Designing a nanobody against a bacterial acyltransferase

A loop phenylalanine stands out at this site on an acyltransferase from a Gammaproteobacteria bacterium. It shares the surface with tyrosines and a helix that mixes glutamates with small polar and hydrophobic side chains. The binder is a 117-residue nanobody.

Target sequence: MLGVTGESMHVETRQSNQDAILKLLSAAQNQVAIISRHLDPTIFNNAKFIDHASEFIRRTKASNIRILVHDTDLIVKNNHRILTLSQRVSSKIQIRTICNDYTQFNQSYLIADSTGYIHNLKSDLYDAEVNFNDPDKSKEMMETFKNIWELSQQEAEVRRLCI

Starting nanobody: QVQLVESGGGLVQAGGSLRLSCAASGIKVHVNITAWYRQDPGKQRALVARIMPFSLTSYDDSVKGRFTISRDNAKNTVHLQMNSLKPEDTAVYYCNAHEGRSRTDYWGQGTQVTVSS

A model of the two together, with the target as the first chain:
């Protein structure tokens, strides 16, 4: 490790959250992981985000976006553009409902590679911690995401995990 | 094999503090749910504090503001800082880890906490 970690920043508006998310997407090379309650449409269901996501998934052969959400019904009812995009490029953009073990999870994350992240402590607020260069924490967060990702697929397929 | 080893219990005066530690092996504390439970004689174990992935914590109402659960991912340990202790906090405290992949709960052998008035 180079021993250099970027400075953590606080953001607190819709616009500053979106700006940070777009910057993280622009810097990402291979993996973007998202945890959200329902993919806030003002941030994620607009042309700017969709264009950046489309550009990202073409950036490398390995580029992919994995999304864990609590409420898929709202995404479907609102015709969320990320759902349409994921259906066209299903190997590159995947969405899963978070498994029941974590339904009390009231935080949101976007994690870019093992590089940076945005972390909202409460899903109903735009208060977030952003760090564009924290490799150790981002790697740890990505490892944690992958564990929940696998649990969430297993639950959807077997149903027994929900009981 | 998964092993959880508690330490830090003992006898303390009311108003005092104790720090419980749980050293884990065979299971990663940062990707699984870990918790502290207490058991009173003749009763079932009751949840005291839980720490989940991404450091999401929750507490029983009786200990909020007095107890803090935390973990040290590098040392693979979970801690319970117990402040402003009361005689009713007297119990055996158990470390628990729930491994999501296997849906298995692992338990330590417990550590006694005794708070004298």
């Amino acid at each position: 490790m180079l021993g250099v970690t970027g400075e953590s920043m606080h953001v607190e508006t819709r616009q500053s959250n979106q700006d940070a998310i777009l910057k993280l997407l622009s810097a990402a090379q291979n993996q973007v992981a998202i945890i959200s309650r329902h993919l806030d449409p003002t941030i994620f269901n607009n042309a700017k985000f969709i264009d950046h996501a489309s550009e990202f998934i073409r950036r490398t052969k390995a580029s992919n976006i994995r999304i864990l959400v609590h409420d898929t019904d709202l995404i479907v009812k609102n015709n969320h553009r990320i759902l349409t995009l994921s259906q066209r490029v299903s190997s590159k953009i995947q969405i899963r409902t978070i498994c029941n073990d974590y339904t009390q999870f009231n935080q949101s994350y976007l994690i870019a590679d093992s590089t940076g992240y945005i972390h909202n402590l409460k899903s109903d607020l735009y208060d977030a911690e952003v760090n564009f260069n924290d490799p150790d924490k981002s790697k740890e967060m990505m490892e944690t995401f992958k564990n929940i990702w696998e649990l969430s697929q297993q639950e959807a397929e077997v149903r027994r995990l929900c009981i | 094999q998964v092993q959880l080893v508690e330490s830090g219990g003992g006898l303390v005066q009311a108003g005092g503090s104790l720090r419980l530690s749980c050293a884990a092996s065979g299971i990663k504390v940062h990707v699984n749910i870990t918790a502290w439970y207490r058991q009173d004689p003749g009763k079932q174990r009751a949840l005291v504090a839980r720490i989940m992935p991404f450091s999401l914590t929750s507490y029983d109402d009786s200990v909020k503001g007095r107890f803090t659960i935390s973990r040290d991912n590098a040392k693979n340990t979970v801690h319970l800082q117990m402040n402003s202790l009361k005689p009713e906090d007297t119990a055996v405290y158990y470390c628990n880890a729930h491994e999501g992949r296997s849906r298995t709960d692992y338990w330590g052998q417990g550590t006694q906490v005794t708070v004298s008035s």

Every structure and every effect on binding described here is a computational prediction, not a measurement. Residues are numbered sequentially along each chain, not by an antibody scheme. Mutations are always in the binder and are made on the working design, the best one so far.

1. Is predicted binding preserved, improved or reduced following H30→Y? Result: Greatly improved. In CDR1, histidine donates or accepts a hydrogen bond with target E143. Tyrosine keeps a bond to that glutamate and also lies against target E140 and E143, while binder R101 gains contact with target N147. The larger ring probably helps by covering the glutamates' carbon stems while still offering a polar group. Y30 enters the working design.

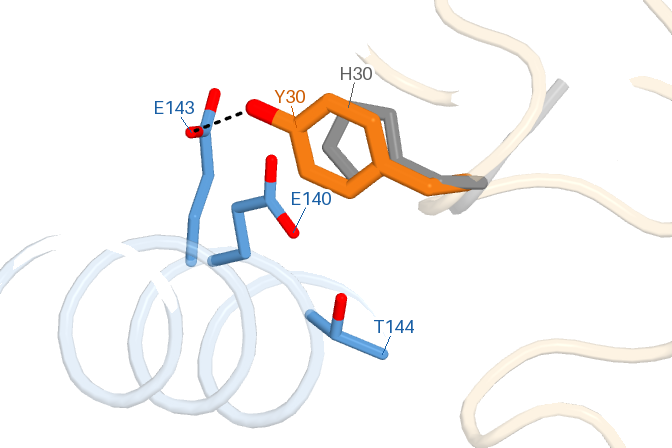
H30→Y with target E140, E143 and T144, showing the old side chain in gray, the new one in orange and target residues in blue. Each close-up shows one of several predicted models, with close polar atoms joined by dashes; the text goes by what most predictions agree on, which may be fewer bonds.

2. Do V31→T, F54→L and D105→H together weaken the modelled interaction? Result: Yes, sharply. Beforehand, binder V31 rests on the target helix, F54 in CDR2 fills a hydrophobic pocket that includes target I35, F105, Y109 and I148, and binder D105 has no lasting contact. The mutant cannot be placed reliably on the target. Lost hydrophobic packing is plausible, but this design cannot single out a cause, and it is dropped.

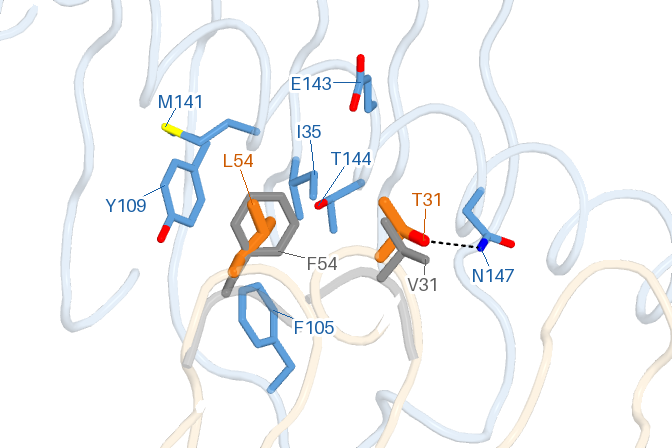
F54→L and V31→T with target I35, F105, Y109, M141, E143, T144 and N147.

3. Does I33→V compromise predicted binding? Result: No, it stays about the same. This CDR1 isoleucine only grazes target D101 and Y102, and valine, one carbon smaller, makes no consistent contact. There seems to be little to lose here. The working design keeps I33.

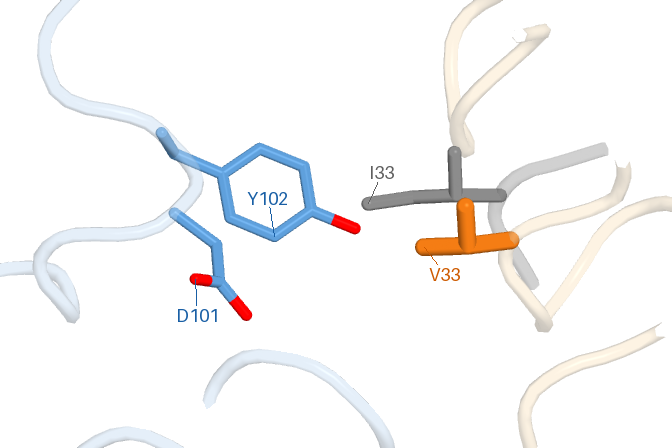
I33→V with target D101 and Y102.

4. Is it true that F54→L alone would leave binding unaffected? Result: No, predicted binding drops steeply. The phenylalanine reaches target I35, F105, Y109, I111, M141, T144 and I148, whereas the leucine version has no dependable bound arrangement. Leucine is hydrophobic but smaller and not aromatic, so in this version of the binder it may fill the pocket too poorly. That could be enough to account for design 2. F54 stays.

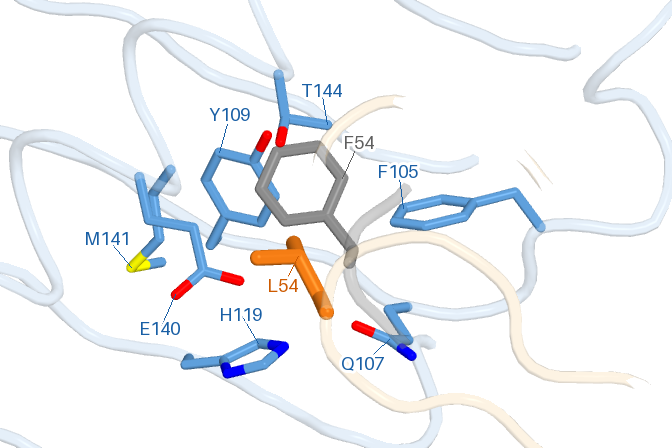
F54→L with target F105, Q107, Y109, H119, E140, M141 and T144.

5. With K28→H, P53→Y and G100→M, would the binder be expected to hold on more firmly? Result: No, far less firmly. In the working design, K28 forms a salt bridge with target E143, P53 sits against target Y102 and T144, and G100 brushes target L151. The mutant's position on the target is uncertain. Mostly neutral histidine could forfeit the salt bridge, and the bulkier replacements could crowd the interface, but these effects cannot be separated. None is kept.

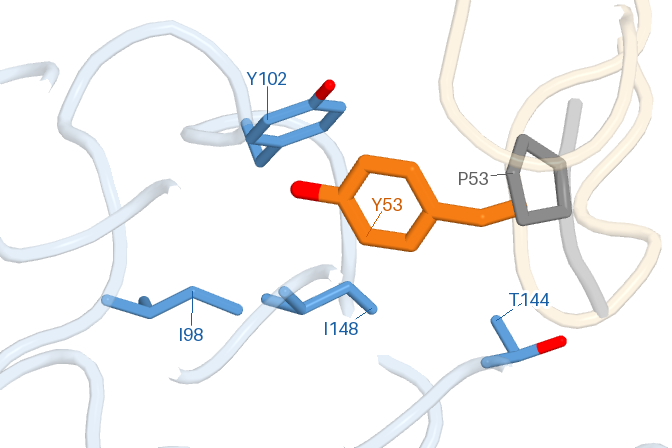
P53→Y with target I98, Y102, T144 and I148.

6. Is computed binding preserved, improved or reduced following Y30→E, I33→Q and F54→E? Result: Greatly reduced. No trustworthy complex emerges, so only the old contacts offer clues. One new glutamate replaces the ring beside target E140 and E143, inviting charge repulsion, and the other replaces the ring in the hydrophobic pocket, where burying a charge is costly. Either could contribute, and the working design is unchanged.

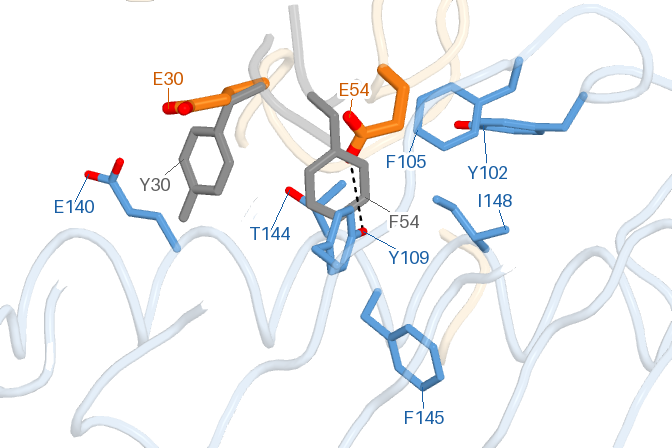
F54→E and Y30→E with target Y102, F105, Y109, E140, T144, F145 and I148.

7. Does R101→L weaken the interaction? Result: No, the predicted interaction tightens. At this CDR3 position, arginine and leucine both lie against target N147, E150 and L151. Arginine shows no salt bridge to E150, so leucine probably supplies the useful packing without a charged group that must shed water. The gain comes despite binder V31 losing its backbone hydrogen bond to target N147. L101 is carried forward.

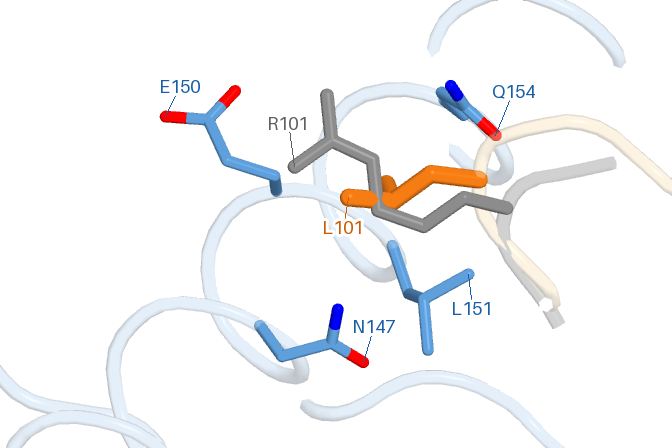
R101→L with target N147, E150, L151 and Q154.

8. Does L101→Q compromise binding? Result: Yes, predicted binding suffers. Glutamine makes a hydrogen bond to target E150 and still touches L151, but gives up leucine's packing against target N147 and E150. A surface hydrogen bond competes with water and apparently does not repay that loss. The working design retains L101.

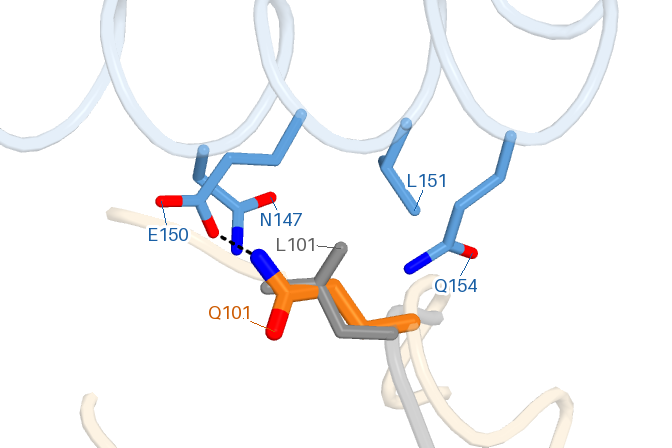
L101→Q with target N147, E150, L151 and Q154.

9. Is it true that I33→V, F54→L and G100→P together would leave binding unaffected? Result: No, binding is predicted to rise. L54 keeps contact with target F105, Y109, T144 and I148, loses I35 and M141, and picks up Y102. P100 settles against target L151, which glycine only skimmed, while V33 has no stable partner. The surprise is that F54→L was very damaging alone. Proline may stiffen CDR3 and support a fit that suits leucine, but it is never tested alone, and L101 has also arrived since design 4. All three mutations join the working design.

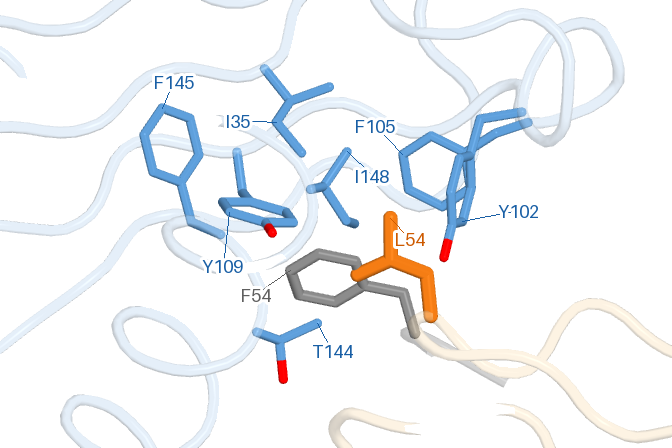
F54→L with target I35, Y102, F105, Y109, T144, F145 and I148.

10. Would L101→Q, in this new setting, make the binder hold on more firmly? Result: No, it is predicted to hold less firmly. Leucine's packing on target N147, E150 and L151 gives way to a hydrogen bond with N147. Binder N32 and the V31 backbone also bond to N147, and V33 meets target L151. However, binder Y30 loses its hold on target E143, and binder N73 loses its hydrogen bond to target E140. The nanobody seems to shift, trading away more useful contacts than it gains. L101 stays.

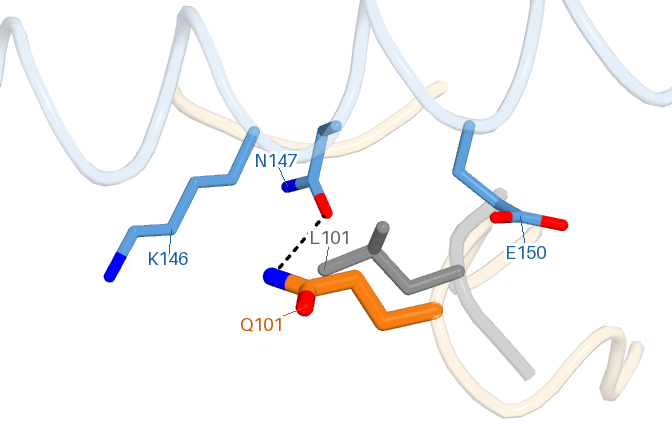
L101→Q with target K146, N147 and E150, the old binder overlaid on the new pose.

11. Is predicted binding preserved, improved or reduced following H98→Y? Result: Essentially preserved. Neither side chain at this CDR3 position engages the target consistently, which probably explains why the larger ring makes so little difference. The mutation is not adopted.

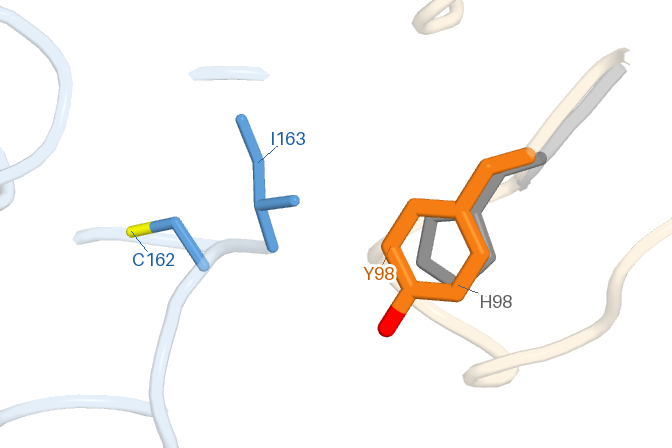
H98→Y with target C162 and I163.

12. Does Y30→L weaken the modelled interaction? Result: Yes, severely. Leucine still touches target E140, but both the packing and the hydrogen bond with target E143 disappear, and binder V31 comes away from target T144. Histidine offered a hydrogen bond without the packing, and leucine offers some packing without the bond. Tyrosine's advantage is likely that it supplies both, and it remains in place.

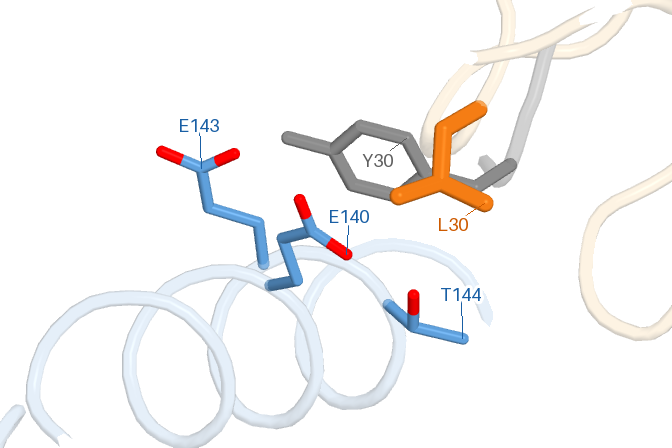
Y30→L with target E140, E143 and T144.

13. Do Y30→N, L54→F and L56→I compromise binding? Result: Yes, predicted binding is badly compromised. Before the change, Y30 holds target E140 and E143, while L54 and L56 both lean on target Y102 and F105. Afterwards the binder has no convincing placement. Asparagine may be too short to stand in for tyrosine, but the CDR2 mutations could matter too, so this is no clean comparison of phenylalanine and leucine at position 54. The set is discarded.

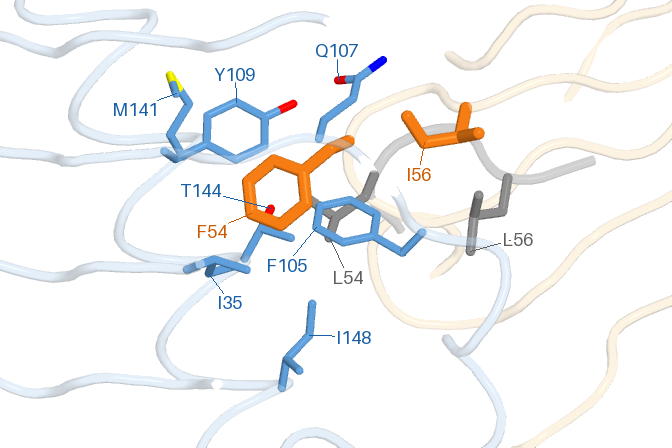
L54→F and L56→I with target I35, F105, Q107, Y109, M141, T144 and I148.

14. Is it true that Y30→H, L56→I and L101→R would leave binding unaffected? Result: No, computed binding falls a long way. The bound structure is too uncertain to read, but the mutations at 30 and 101 undo earlier gains along the target helix, which probably explains much of the loss. L56→I moves a side-chain branch beside target Y102 and F105, and its own effect is unknown. The working design stands.

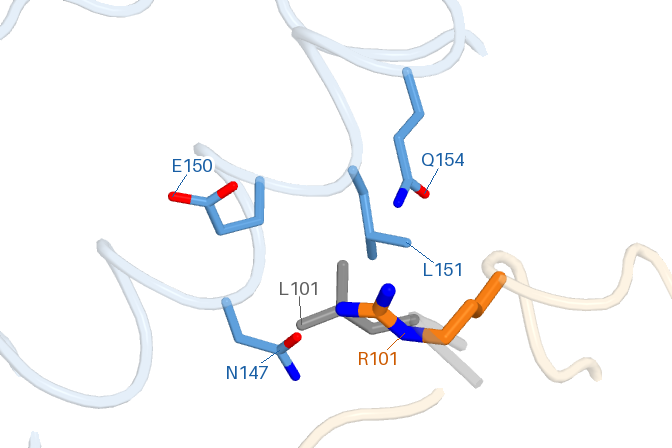
L101→R with target N147, E150, L151 and Q154.

15. With P53→Y alone, would the binder be expected to hold on more firmly? Result: No, far less firmly. Proline rests against target Y102. Tyrosine keeps that contact, adds a backbone hydrogen bond to it and reaches target T144, N147, I148 and L151, so its own contacts do not explain the loss. Elsewhere, binder V31 leaves target T144, L54 leaves target Y102, and K28 ends up near the like charge of target K139. The bulky ring, or the loss of proline's rigidity, may disturb the surrounding fit. P53 is retained.

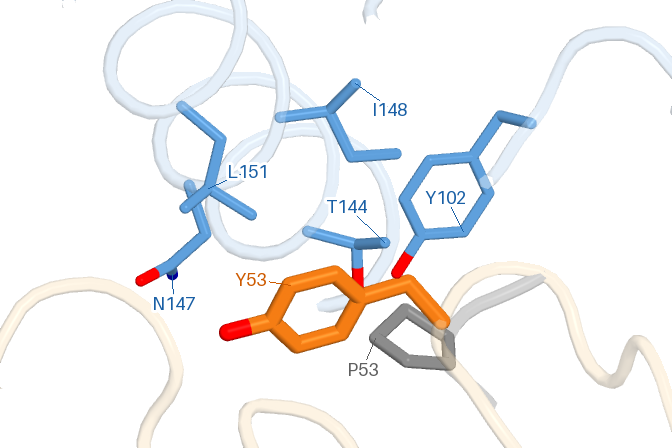
P53→Y with target Y102, T144, N147, I148 and L151.

The best design overall is design 9, which carries H30→Y, I33→V, F54→L, G100→P and R101→L. Its interface is modelled with confidence, and its predicted binding is far better than that of the starting nanobody.

Final nanobody: QVQLVESGGGLVQAGGSLRLSCAASGIKVYVNVTAWYRQDPGKQRALVARIMPLSLTSYDDSVKGRFTISRDNAKNTVHLQMNSLKPEDTAVYYCNAHEPLSRTDYWGQGTQVTVSS

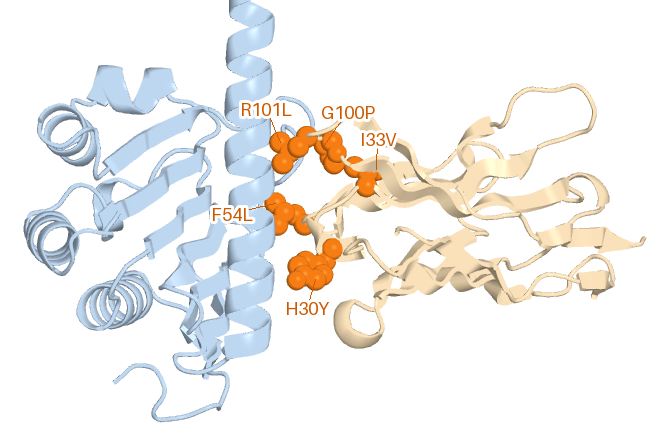
The whole final complex, with the target in pale blue, the binder in pale orange and side chains that differ from the start as orange spheres.

What does this target want from a binder? At the acidic end of its helix, around E140 and E143, the predictions favor a tyrosine at binder position 30 that can both pack and hydrogen bond. It is accompanied by a K28 salt bridge, V31 packing and a hydrogen bond from framework N73. Farther along, around target N147, E150 and L151, they favor leucine at binder position 101 over arginine or glutamine, with P100 alongside.

The target's aromatic region, around Y102, F105 and Y109, takes hydrophobic CDR2 side chains: M52, P53, L54 and L56. The choice at 54 depends on context, since leucine fares well only in designs that also carry V33, P100 and L101. The conservative swaps at binder positions 33 and 98 matter little alone. The predictions argue against replacing Y30, putting tyrosine at 53 or making 101 polar and, more tentatively, against placing acidic side chains beside the target's glutamates or in its pocket.